User: The target is coenzyme PQQ synthesis D from Bacillales, or possibly one domain of it.

Its sequence: MTKLQHQTLKRQENIETAELDGEWVLLNIETHSITKLNELGGSIWTLLEKYPTIPELTDQIVAEYGVDRTMVEQDIHLFVTELIGVGLLQYA

My starting nanobody: QLQLVESGGGLVQAGGSMRLSCAASRNVNPPLVGWHRQAPGKQRELVAKIIGVVTSYADSVKGRFTISRDNTKNTVYLQMNSLKVEDTAVYYCAAEILSSMETYWGQGTQVTVSS

The predicted pose of the binder on its target:
Amino acid sequence: MTKLQHQTLKRQENIETAELDGEWVLLNIETHSITKLNELGGSIWTLLEKYPTIPELTDQIVAEYGVDRTMVEQDIHLFVTELIGVGLLQYA
Amino acid sequence: QLQLVESGGGLVQAGGSMRLSCAASRNVNPPLVGWHRQAPGKQRELVAKIIGVVTSYADSVKGRFTISRDNTKNTVYLQMNSLKVEDTAVYYCAAEILSSMETYWGQGTQVTVSS
């Protein structure tokens, strides 16, 4: 197990957001890149402000939606990795 | 890759009932499933949504439609009661999973309510 699972995640600076019909459009002002998130992705993005570690984020999603924690934690880890890969998120 | 198959549509008289099914073709239970509909000449609209166990409905169908899920069958249902001619549309299911930014759509099933 690596220490990265317990490290605080930080949303990148200089991201403008807009929500349209439950989908999110995130613009990185510095790189001019655009990323679209679906409704679940937008929910995770919003929750990251308050619950910025994978265990905290997972706990909140399980509590809100009553889903299986083991499956949620794995899926959240994959999604966080994708957000880091597209330059929206980093470990602080 | 998630694939969705809708079924259960057809012709029904006003006042009648019908149940639609949205089955995932793989053994995956998407946390978010929405039923949408598109009537001729109109924009597609969200009708009902389930996220985990939390449900929500468009005002036009509250009290008449019920969304539910059976995770043992990887299937989400839309029970439609007290059907009106205005409910005539193609009904689509859409799903989202926590590991992906992608939204997955079925091909749709026709519901026709006759007076």

Where does the nanobody sit?

Expert: It covers helical surface around target E39, L40, Y65 and D75 to L83, plus a strand leading into target N38. All structures and effects on binding here are computed rather than measured.

User: Binder E96, in CDR3, rests against target N38, E39 and L40, hydrogen-bonding to the backbone of the latter two. Would E96->K change binding?

Expert: Yes, predicted binding is far weaker, and no reliable pose emerges. Lysine probably cannot replace glutamate as an acceptor of those hydrogen bonds.

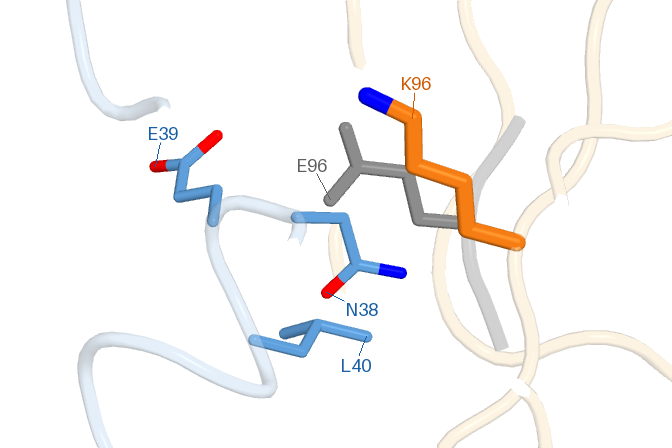
E96->K, with the old side chain gray, the new one orange, and target N38, E39 and L40 blue. Dashes in these pictures mark polar contacts in a single prediction; the text goes by what most predictions agree on, which may be fewer bonds.

User: Binder M101, in CDR3, nestles among target T35, L37, F79, E82 and L83. Would you keep or drop M101->Q?

Expert: Either way; predicted binding hardly shifts, so the parent sequence, our best so far, stays. Glutamine still contacts target L37 and F79 and adds side-chain hydrogen bonds to N38, perhaps offsetting lost packing.

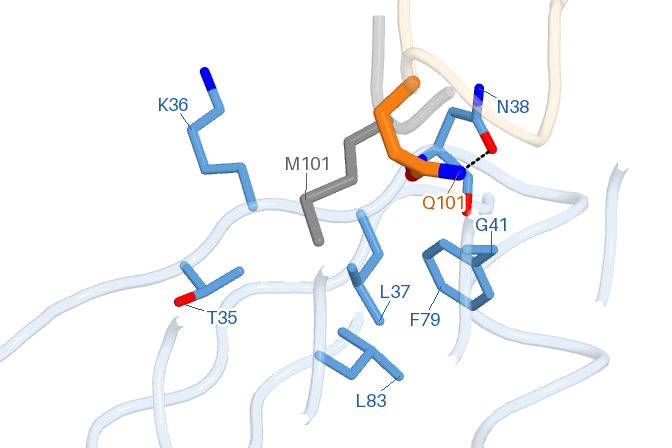
M101->Q beside target L37, N38 and F79.

User: The backbone of binder E102, in CDR3, hydrogen-bonds to target N38. How does E102->D fare?

Expert: It fares better in prediction and becomes the parent sequence. That bond persists, and binder M101 gains a backbone-to-backbone bond with target N38. The shorter side chain may help the loop settle.

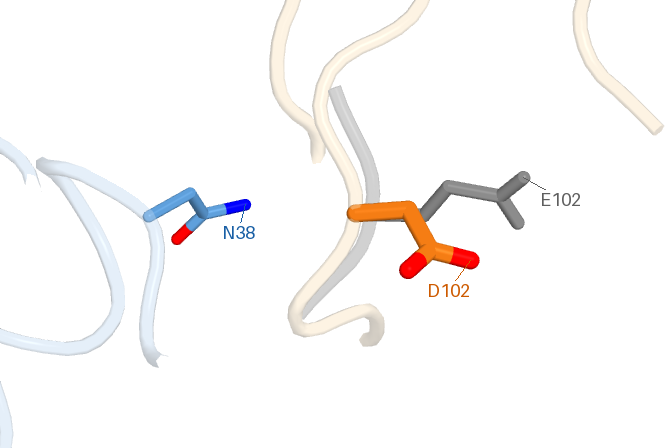
E102->D beside target N38.

User: Binder S99, in CDR3, lies against target D75 and L78. Would S99->N bind any differently?

Expert: Yes, far more weakly, by prediction. Asparagine adds a hydrogen bond to target D75, but binder M101 loses a bond to target N38 and contact with L83. The extra bulk may displace the loop.

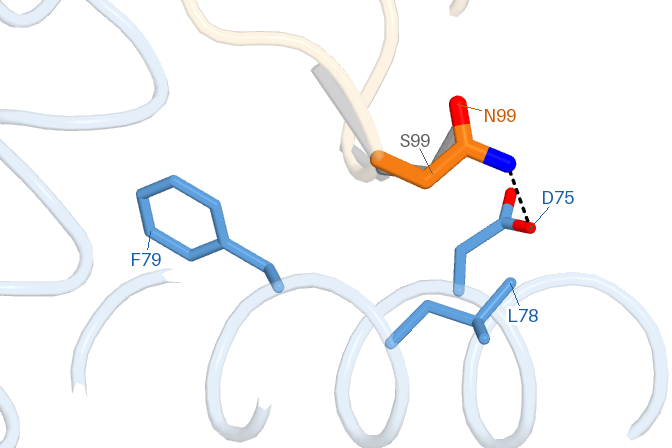
S99->N beside target D75, L78 and F79.

User: Binder T103, in CDR3, only grazes target N38. Is T103->N worth keeping?

Expert: Either way; modelled binding is about the same, and threonine stays. Asparagine brushes target E23 and N38, while binder M101 loses its backbone-to-backbone bond. Position 103 seems peripheral.

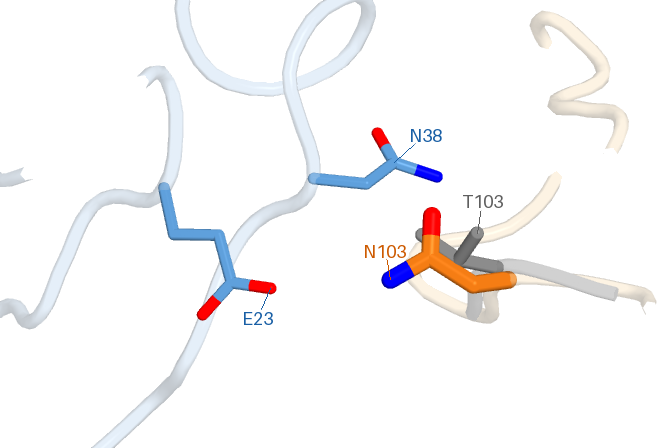
T103->N beside target E23 and N38.

User: Binder S99 touches target D75 and L78, and the backbone of binder S100 bonds to target N38. How does S99->P/S100->Y compare?

Expert: It fares far worse in prediction. Proline meets target L78 and F79, and tyrosine retains the backbone bond, but other CDR3 contacts with target T35, L40 and V72 disappear. Proline may distort the loop, though either mutation could be responsible.

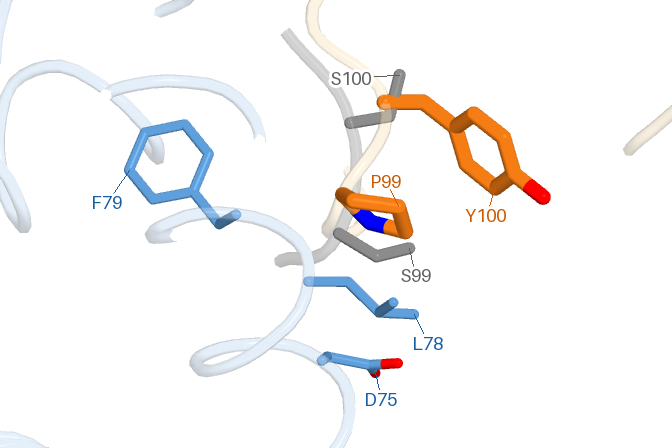
S99->P/S100->Y beside target D75, L78 and F79.

User: Binder G52, in CDR2, skims target Y65 and V67, while binder S99 meets target D75 and L78. Would G52->M/S99->E alter binding?

Expert: Yes, expected binding is far weaker, with no dependable pose. Crowding by methionine or repulsion between glutamate and target D75 is plausible, but the effects cannot be separated.

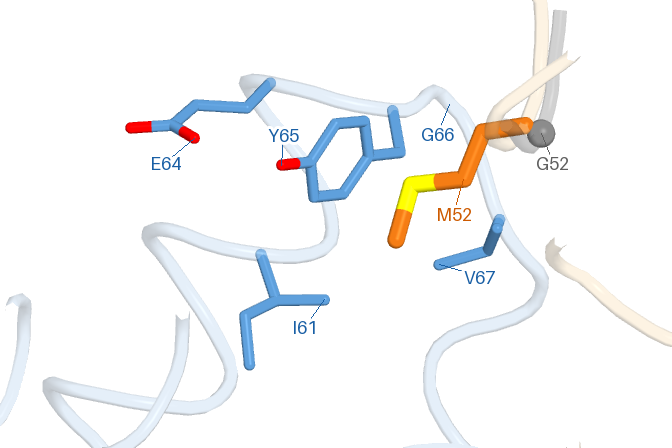
G52->M laid onto the parent sequence's pose, near target E64, Y65 and V67.

User: Would you keep S99->L/S100->I, replacing the serines that meet target D75, L78 and N38?

Expert: Drop it; predicted binding suffers greatly, and the variant cannot be placed with confidence. This turn may lack room for two bulky side chains.

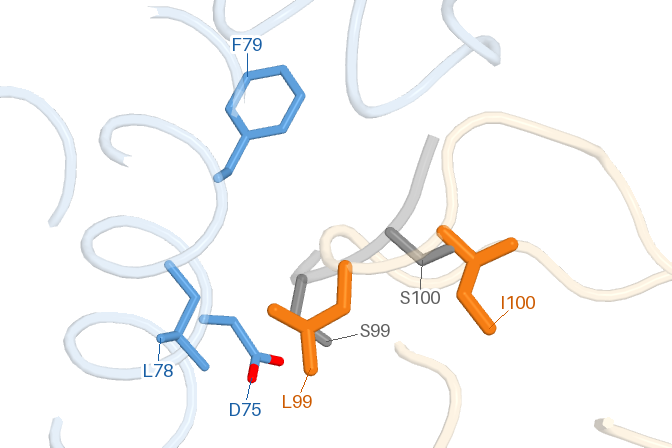
S99->L/S100->I beside target D75, L78 and F79.

User: Binder M101 occupies the patch around target L37, F79 and L83. How does M101->H fare?

Expert: Far worse, as modelled. Histidine touches target L37 and hydrogen-bonds to E82 and the K36 backbone, but loses T35, F79 and L83. A rigid ring probably fits less well than flexible methionine or glutamine, which both reach target F79.

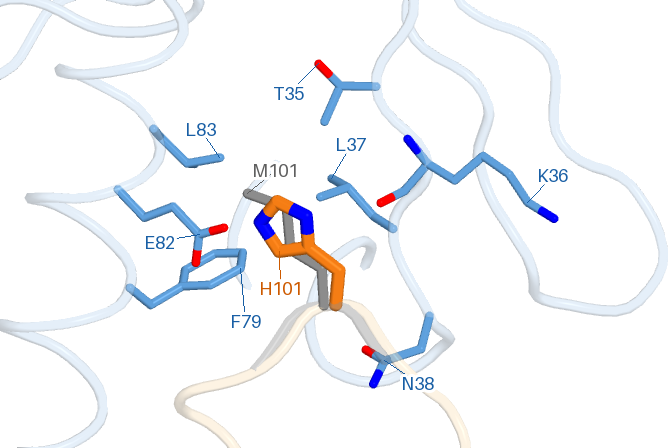
M101->H beside target K36, L37, F79 and E82.

User: Binder V54, in CDR2, lightly touches target E64 and Y65, and binder I97, in CDR3, grazes target L40. Would V54->R/I97->V bind differently?

Expert: Yes, more strongly in prediction, so both mutations join the parent sequence. Arginine forms a salt bridge with target E64, valine still grazes L40, and binder L98 gains contact with target I76. The charge pairing is a plausible cause, although neither mutation is tested alone.

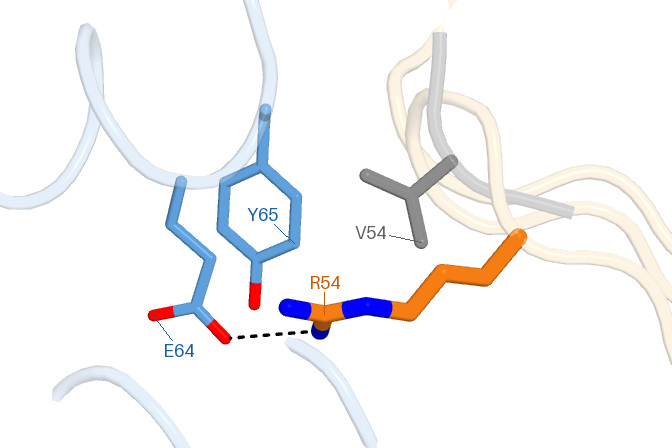
V54->R beside target E64 and Y65.

User: Binder V97 brushes target L40, and binder S99 rests on target D75 and L78. Keep or drop V97->Q/S99->M?

Expert: Drop it; computed binding falls sharply. Both replacements keep those neighbours, but binder L98 loses target I76 and binder M101 loses target L83. The latter echoes S99->N, suggesting trouble from bulk at 99, though glutamine may contribute.

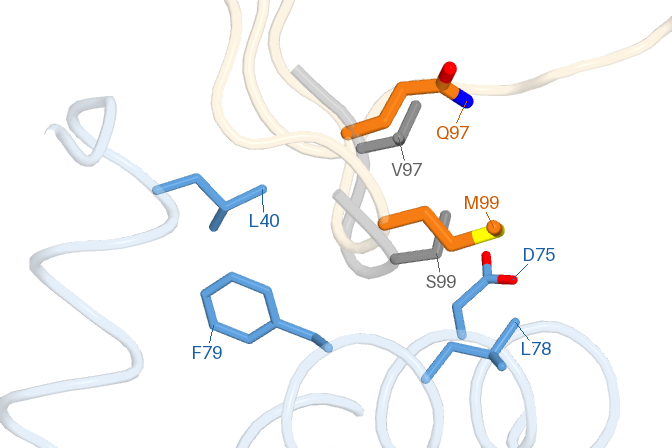
V97->Q/S99->M beside target L40, D75, L78 and F79.

User: Binder R54 pairs with target E64, while binder V97 just reaches target L40. How does R54->K/V97->G do?

Expert: It does far worse in prediction. Lysine keeps the salt bridge and glycine grazes target N38, but binder E96 loses its packing against target N38 and its bond to the E39 backbone. Glycine may loosen CDR3, although its effect is not isolated.

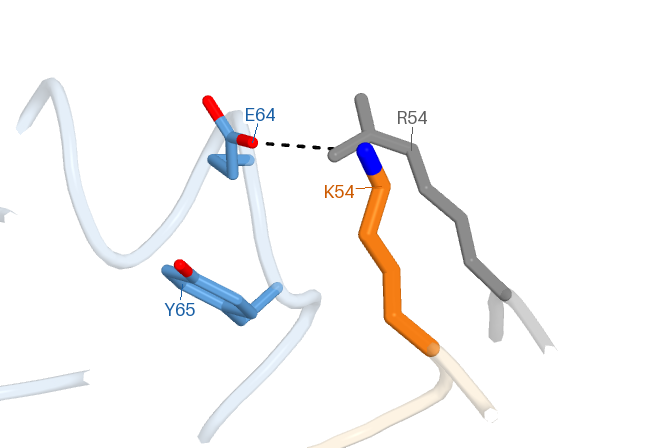
R54->K beside target E64 and Y65.

User: In CDR1, binder R26 makes no lasting target contact, and binder L32 leans on target E39. Would R26->K/L32->F affect binding?

Expert: Yes, it is predicted to be far weaker. Lysine makes no lasting contact either, phenylalanine still meets target E39, and binder L98 loses target I76. These contacts do not explain so large a drop.

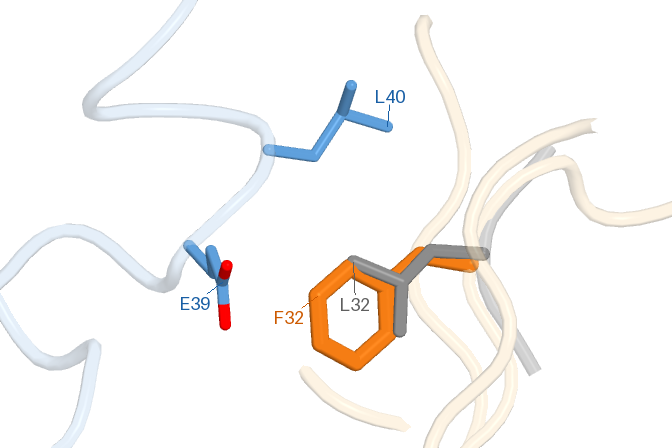
L32->F beside target E39 and L40.

User: Binder E96 still hydrogen-bonds to the backbone of target E39 and L40. Would you keep E96->R?

Expert: Drop it; predicted binding suffers badly, and no convincing pose appears. As with lysine, losing the hydrogen-bond acceptor probably outweighs any attraction to target E39.

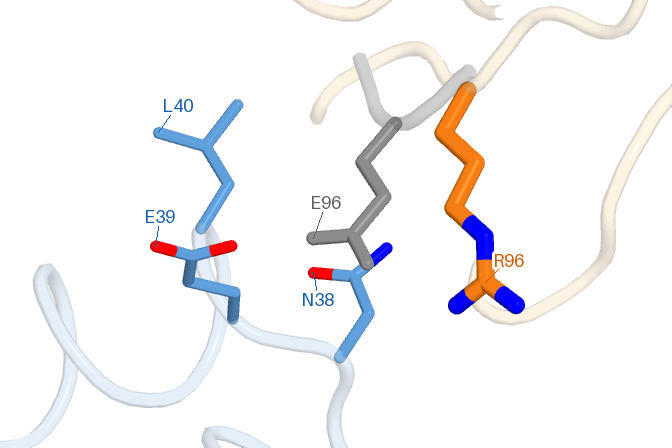
E96->R beside target N38, E39 and L40.

User: Binder P31, in CDR1, sits against target L40. How does P31->L fare?

Expert: It fares better, as computed, and is carried forward. Leucine spans target L40 and Y65, binder L32 regains contact with target L40, and binder V53 recovers a backbone bond with target Y65. The longer nonpolar side chain likely links these hydrophobic surfaces.

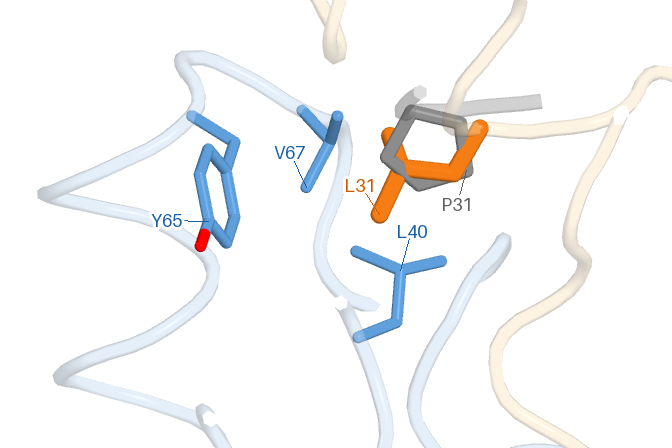
P31->L beside target L40, Y65 and V67.

User: Binder E96 bonds to the backbone of target E39 and L40, close to E39's like charge, while binder V97 skims target N38 and L40. Would E96->S/V97->I bind differently?

Expert: Yes, far more weakly in prediction. Serine bonds to target N38 and touches L40 but lacks glutamate's bonds to the backbone, while isoleucine grazes L40. Since isoleucine is the starting residue, serine's short reach is the likelier cause.

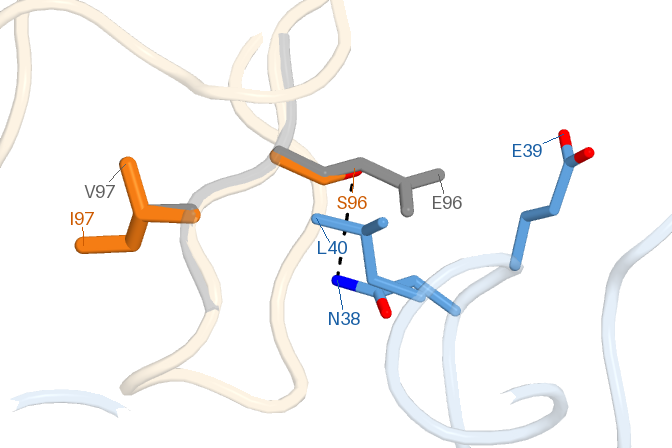
E96->S/V97->I beside target N38, E39 and L40.

User: Which design is best overall?

Expert: The variant carrying P31->L/V54->R/I97->V/E102->D has a confidently modelled interface and is predicted to bind far better than the starting nanobody.

Its sequence: QLQLVESGGGLVQAGGSMRLSCAASRNVNPLLVGWHRQAPGKQRELVAKIIGVRTSYADSVKGRFTISRDNTKNTVYLQMNSLKVEDTAVYYCAAEVLSSMDTYWGQGTQVTVSS

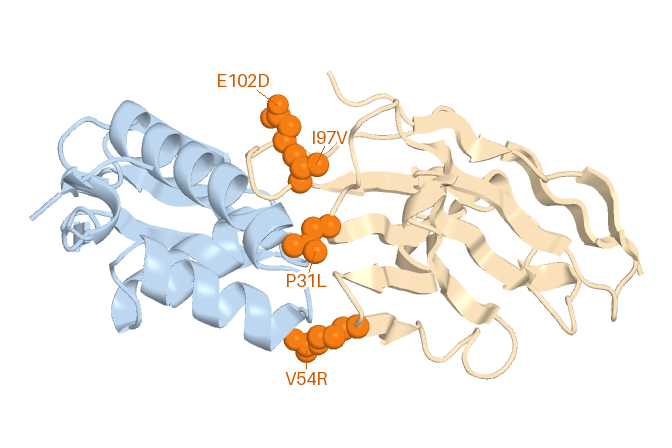
The whole final complex, with the target pale blue, the binder pale orange and the mutated side chains as orange spheres.

User: What does this target want from a binder?

Expert: The predictions favor a CDR3 with glutamate at 96 to accept hydrogen bonds from the target backbone, leucine at 98 against target L40 and V72, and a small serine at 99. They favor a flexible side chain at 101 reaching target L37 and F79, with methionine and glutamine about equal, and aspartate at 102, where the binder backbone meets target N38.

Around that core, they favor binder leucine 31 across target L40 and Y65. The best design also pairs binder K49 with target E39 and binder R54 with target E64, though the arginine's benefit appears only alongside valine at 97.

They argue against a positive charge at binder position 96 and histidine at 101. Every variant replacing serine 99 also fares far worse in prediction. Glycine at 97, phenylalanine at 32 and bulk at 52 or 100 deserve caution, but that evidence comes only from paired mutations.